# Mutating a minibinder against a PPOX class F420-dependent oxidoreductase

The binder covered a patch of helix, strand and loop on a TIGR03668 family PPOX class F420-dependent oxidoreductase from a Nitrospinota bacterium. The 65-residue minibinder met this surface with two helices and their connecting loop. All structures and binding outcomes here were computed, and none was measured.

Target sequence: MTAPLLPDDAWRFVTRARVARLATASRDAAPHVVPVVFAVVDGKIYVPVDGKQKKDIERLKRLDNIRENAQVSFLVDHYEDDWAKLGFVLIFGSATIIHAEADAAAYEKAAELLREKYAQYRGPITLHAWMIEITLHRAASWGAMGEEEPQK

Starting binder: NTEEDRIMAALYRLALQLHRELQRAVAASGRATKAQSKALRALEDFIEKYEERQAEKKKKKKKKQ

Structure prediction before any mutation:
């Protein structure tokens, strides 16, 4: 058995975070990075596309990039003035654009967690049928992973 | 127009399937060819337009209640 990609404390650091940075690149390696919300399901990361701004959704640079280049990186970090508490987790993976109809099982699990994690998806904002799914290939962590949560 | 509706629904399901399979191929290689990325965009455009049309049909039925 190989070691897991991340230790348990680094995984908890990721799952507790509410915002991450998603980096994508065009076919020509033009970089793009934006803040995203996300959920972790079964060792994969799901990044929603907010519903019903059709122009924005059809022309989102990160989606254009993923269609051309599946390679992504995903950063979660913590900054505060006490630098002994700084830390980050950097994930390298492949992204696909999944659909609520074609990928129903994965989509519904992710959508459920997104609604639990972010109040906005329980009311005013509708999740789009498209969603980004990230399969992890490699990861690195650095610094403090925060306080460990109780097991039960 | 029942026959036309049947054909469009079948094309929609095929487009979803093809999009999924093409995405898997791109993920496996890491990068899409220009033809592959154009095909993904075309499939997404069709899927979205079909869904918009269905949503508008549902909206019209509710408005007439």

The binder's first helix lay along target residues T96 to D103, its loop met target R27 and E68 to A70, and its second helix crossed target R67 and W130. Each design was compared with the baseline, the best design up to that point.

## L40→K/E48→T

Predicted binding was reduced by L40→K/E48→T, both in the second helix. Lysine still rested against target R67, but put a positive charge where leucine had offered a neutral surface. Threonine kept the hydrogen bond to target W130 and escaped the like charge of target E58, yet no longer packed on the tryptophan. Either change could have been responsible.

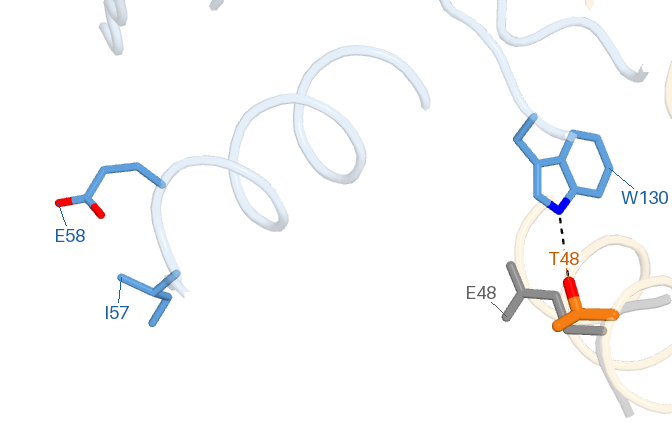
E48→T near target I57, E58 and W130, with the old side chain gray, the new one orange and target residues blue. Each close-up shows one of several predicted models, with close polar atoms joined by dashes; the discussion ignores those that don't recur across predictions.

## T33→A

The loop mutation T33→A was predicted to impair binding severely. T33 had hydrogen-bonded to target R27 through its backbone, and the variant could not be placed reliably on the target. Alanine has the same backbone groups, so the threonine side chain may have helped shape the loop or start the second helix.

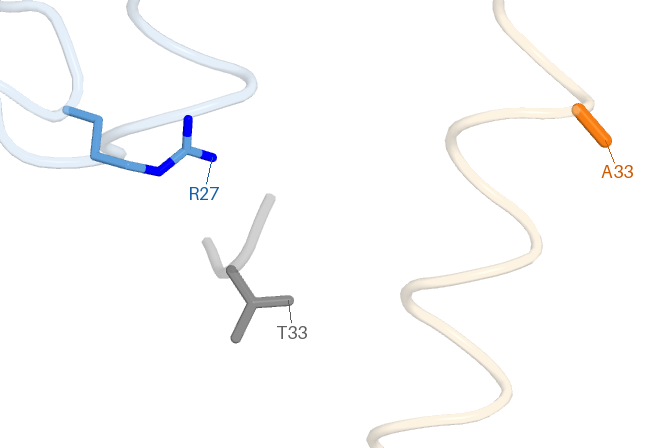
T33→A beside target R27, with the variant laid onto the earlier design's pose.

## R41→Y

With R41→Y in the second helix, predicted binding was essentially unchanged. Arginine had lain against target R67 despite their like charges. Tyrosine kept that packing and hydrogen-bonded to target D64, while binder S37 traded its packing on target E68 for a bond to the backbone of target R67. These exchanges apparently balanced out, and the starting design remained the baseline.

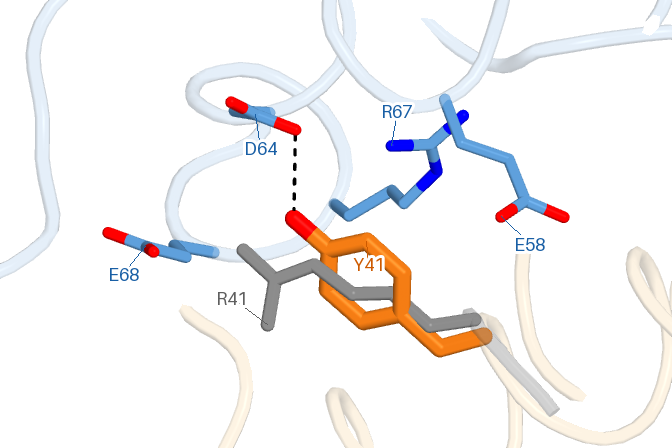
R41→Y among target E58, D64, R67 and E68.

## R41→Q

R41→Q also performed about as well as the baseline in silico. Glutamine packed against target R67 and hydrogen-bonded to it, though binder S37 and E44 each lost some packing. Since neither neutral replacement helped, repulsion at position 41 was probably a minor cost.

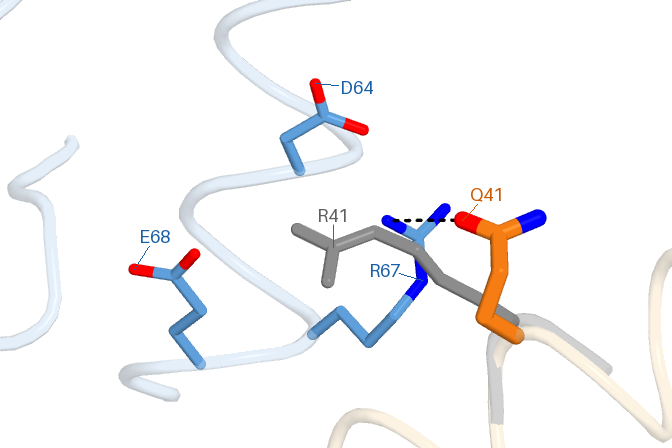
R41→Q with target D64, R67 and E68.

## V26→I/A27→Y

V26→I/A27→Y, late in the first helix, was expected to give a weaker binder. Isoleucine, like valine, only grazed target R67. Alanine had lightly brushed target A70, S94 and T96, whereas tyrosine reached across target S94, T135 and H137. The added contact does not explain the decline, although the ring may have been too bulky for a helix lying so close.

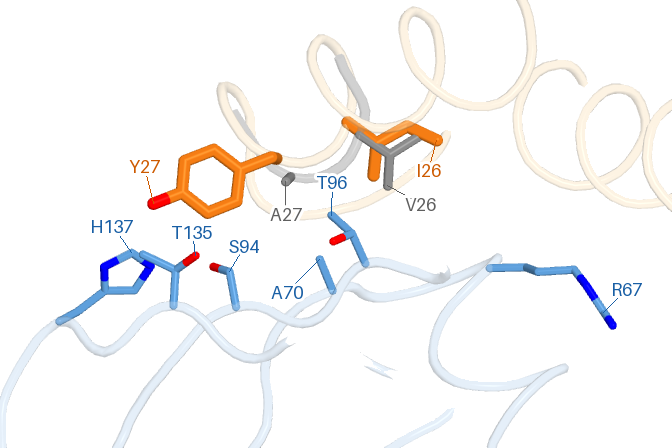
A27→Y and V26→I near target R67, A70, S94, T96, T135 and H137.

## R20→A

R20→A left predicted binding about where it was. This first-helix arginine had formed a salt bridge with target D103, and alanine made no lasting contact. The bridge seemed to contribute little here, as is common when water competes for charged groups.

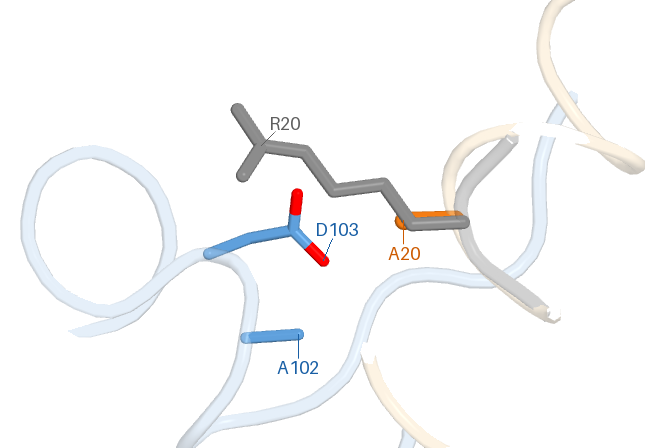
R20→A opposite target A102 and D103.

## Y12→N/E48→N

Predicted binding was largely unchanged by Y12→N/E48→N. In the first helix, Y12 had only skimmed target H99 and E101, and asparagine made no steady contact. N48 preserved the hydrogen bond to target W130 without glutamate's packing or charge. Threonine had done likewise, which suggests that lost packing at 48 was not enough to explain the L40→K/E48→T result.

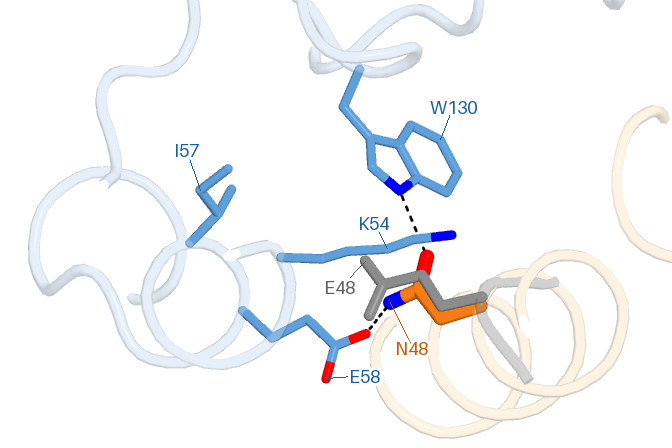
E48→N near target K54, I57, E58 and W130.

## L16→F/R20→E/G30→Y

The combination L16→F/R20→E/G30→Y underperformed badly in silico and yielded no dependable pose. Phenylalanine enlarged a residue that had packed on target H99 and E101, and glutamate reversed the charge facing target D103. Tyrosine replaced a loop glycine whose backbone bonded to that of target A70, possibly in a conformation that other residues adopt poorly. The three effects could not be separated.

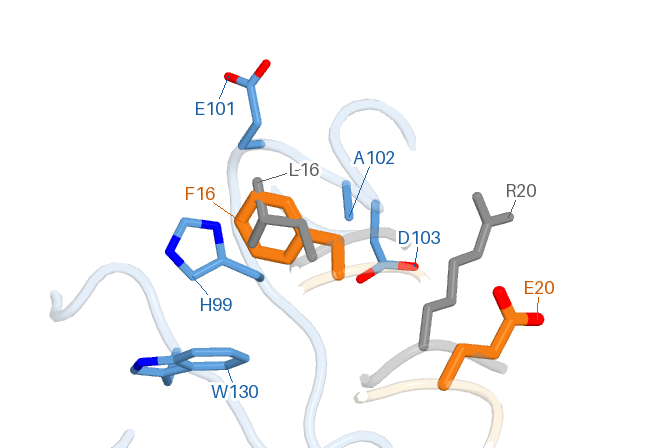
L16→F and R20→E with target H99, E101, A102, D103 and W130.

## H19→L/Q23→R/L40→I

H19→L/Q23→R/L40→I was predicted to impair binding. In the first helix, leucine lost histidine's packing on target I97 and W130, while arginine kept glutamine's bond to the target I97 backbone but left target T96. Isoleucine at 40 fell away from target R67, and binder T33 and K34 lost touch with target R27. The loosening was widespread and could not be assigned to one mutation.

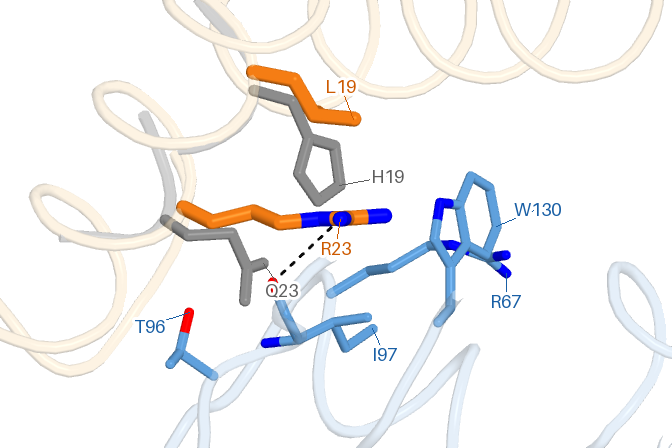
Q23→R and H19→L near target R67, T96, I97 and W130.

## Q23→S

Predicted binding was improved by Q23→S, which became the new baseline. Glutamine had packed on target T96 and I97 and bonded to the latter's backbone; serine retained only the T96 packing. Nearby, binder R20 gained packing on target A102 and binder R24 formed a salt bridge with target D103, although binder L16 left target E101. The smaller side chain may have let the first helix settle more favorably against the strand.

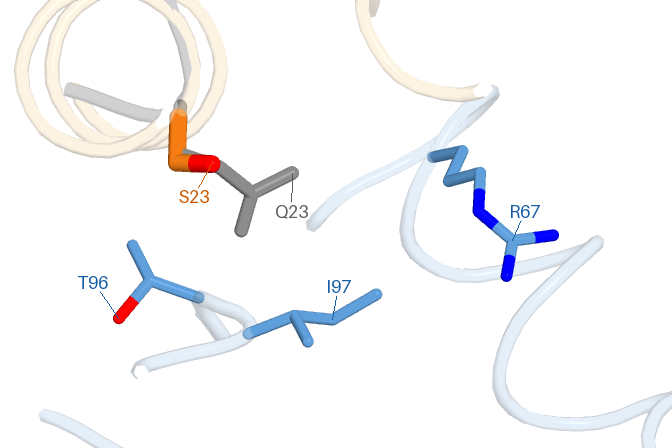
Q23→S beside target R67, T96 and I97.

## R24→Q/A27→H/E48→L

R24→Q/A27→H/E48→L was expected to be a much weaker binder. Glutamine gave up the new salt bridge to target D103, and leucine could not keep glutamate's hydrogen bond to target W130. Alanine's backbone had bonded to target S94; histidine spread over target S94 to T96 and T135, hydrogen-bonding to S94 and T135. Again a ring at 27 accompanied a decline, though the lost polar contacts could equally account for it.

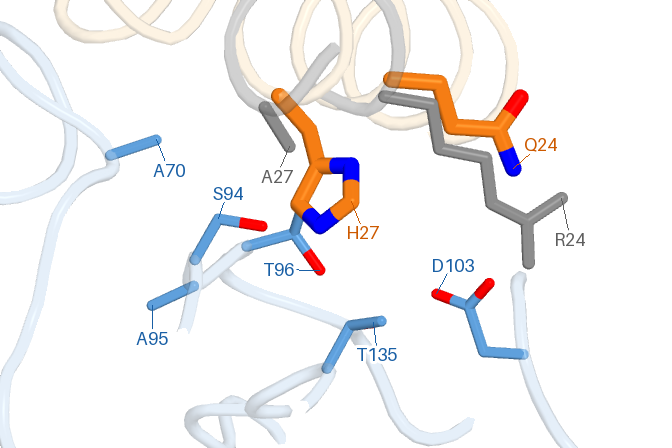
A27→H and R24→Q with target A70, S94, A95, T96, D103 and T135.

## H19→W/L40→Y/E44→R

Predicted binding was sharply reduced by H19→W/L40→Y/E44→R. Tryptophan kept histidine's partners and added target R67 and a bond to the target I97 backbone, while tyrosine stayed on target R67. In the second helix, E44 had packed on target R67 and W130 and salt-bridged to the former. Arginine instead paired with target E58 and brought like charge near target R67. Binder R24 also lost its salt bridge. Crowding and repulsion around the target arginine were plausible causes.

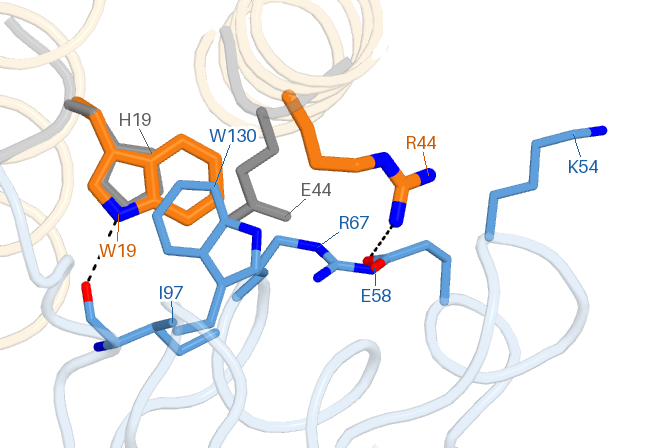
E44→R and H19→W among target K54, E58, R67, I97 and W130.

## R31→I/E44→Y

R31→I/E44→Y outperformed the baseline in silico and was carried forward. In the loop, isoleucine kept arginine's packing on target N69 without placing positive charge near target R27. Tyrosine surrendered the salt bridge to target R67 but packed on target L63, R67 and W130, a largely nonpolar group of surfaces suited to an aromatic ring. Binder S23 shifted from target T96 to a hydrogen bond with the target I97 backbone. Either mutation, or both, could have supplied the gain.

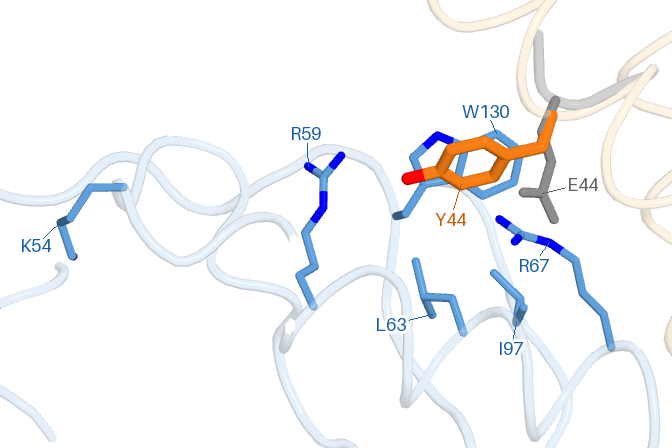
E44→Y with target K54, R59, L63, R67, I97 and W130.

## R20→Q/A32→E

R20→Q/A32→E was predicted to impair binding greatly. Glutamine stayed on target A102 and D103, replacing the salt bridge with hydrogen bonds. In the loop, glutamate kept alanine's backbone bonds to target R27 and E68 and added bonds to the backbone of target N69 and A70. However, binder I31 left target N69, and binder S23 lost its hydrogen bond. Because R20 had been dispensable in the starting design, a bulky acid against target E68 was the likelier cause, though it was not tested alone.

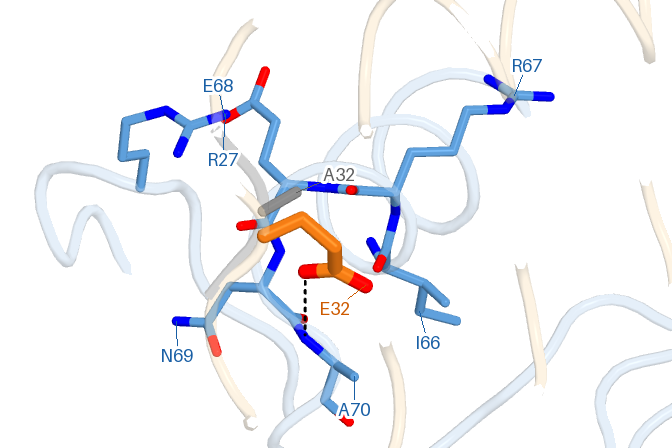
A32→E near target R27, I66, R67, E68, N69 and A70.

## A32→G

A32→G made no clear difference to predicted binding and was not kept. Glycine preserved the backbone bonds to target R27 and E68 while losing alanine's packing on the latter. Binder A27 also lost its bond to target S94, and binder Y44 its packing on target R67. Position 32 appeared to contribute mainly through its backbone.

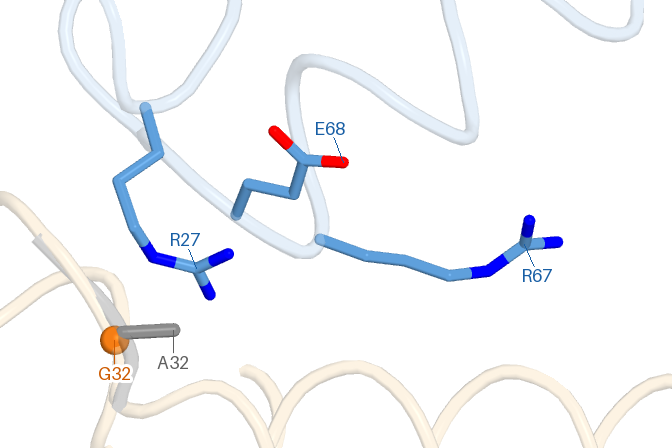
A32→G beside target R27, R67 and E68.

## Y12→W/Q17→M/A28→K

Y12→W/Q17→M/A28→K, all in the first helix, was expected to be a stronger binder and became the baseline. Tryptophan packed on target E101, which tyrosine had only brushed. Positions 17 and 28 had no persistent target contact before or after. The larger ring offered the most direct explanation, but methionine and lysine might have helped through helix stability or overall charge.

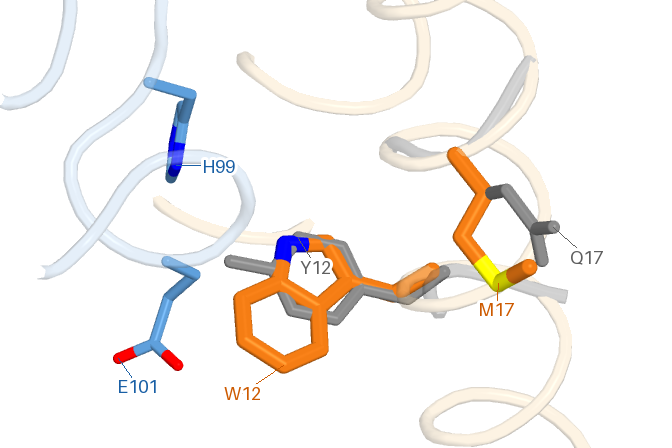
Y12→W and Q17→M, with target H99 and E101.

## H19→L/S23→R/K34→E

With H19→L/S23→R/K34→E, predicted binding was greatly reduced, and no trustworthy pose emerged. H19 had packed on target I97 and W130, S23 had bonded to the target I97 backbone, and K34, early in the second helix, had grazed target R27. Leucine at 19 with arginine at 23 had now accompanied a decline twice, casting suspicion on that pair without separating them.

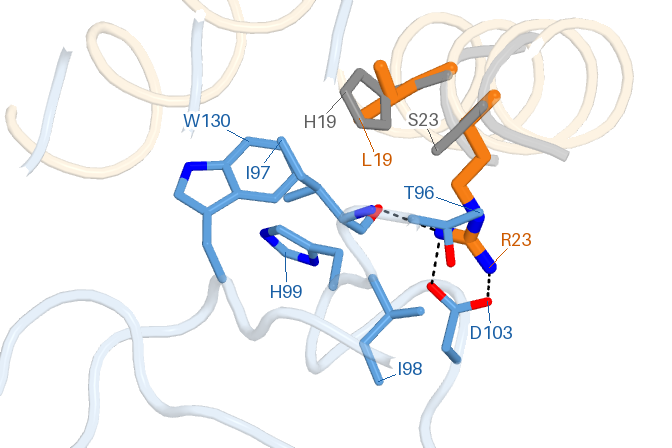
S23→R and H19→L near target T96, I97, I98, H99, D103 and W130.

## The final design

The best design overall came from Y12→W/Q17→M/A28→K, added to Q23→S and R31→I/E44→Y. It far outperformed the starting design in silico, and its interface was predicted with confidence.

Final binder: NTEEDRIMAALWRLALMLHRELSRAVAKSGIATKAQSKALRALYDFIEKYEERQAEKKKKKKKKQ

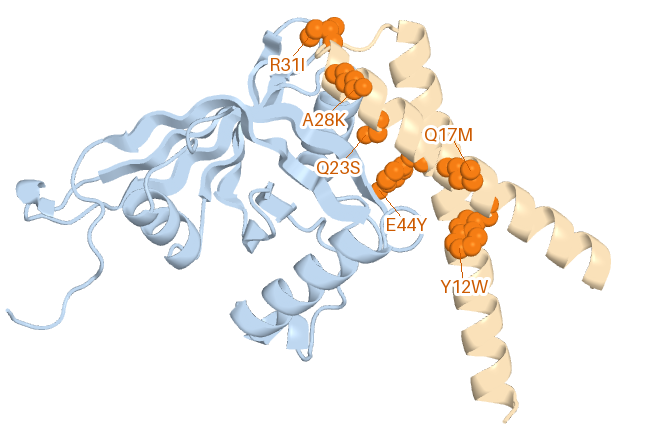
The whole final complex, with the target pale blue, the binder pale orange and side chains that differ from the start as orange spheres.

## What the predictions favor

Along the first helix, the predictions favored a small serine at 23 facing the target strand, the only gain traced to a single mutation. The best design also had W12 on target E101, L16 on target H99 and A102, H19 on target I97 and W130, and R20 and R24 paired with target D103.

In the loop, backbone bonds from G30, A32 and T33 held target A70, E68 and R27. The predictions supported threonine at 33 and a small residue at 32, with neutral I31 on target N69.

On the second helix, L40 and aromatic Y44 covered target R67, with the ring also reaching target L63 and W130. A polar residue at 48 bonded to target W130, and position 41 tolerated varied side chains.

The clearest mutation to avoid was T33→A. Rings at 27, glutamate at 32, positive charge at 40 or 44, and replacements for H19 or G30 appeared only in combinations with reduced predicted binding, so each remained suspect without being individually established.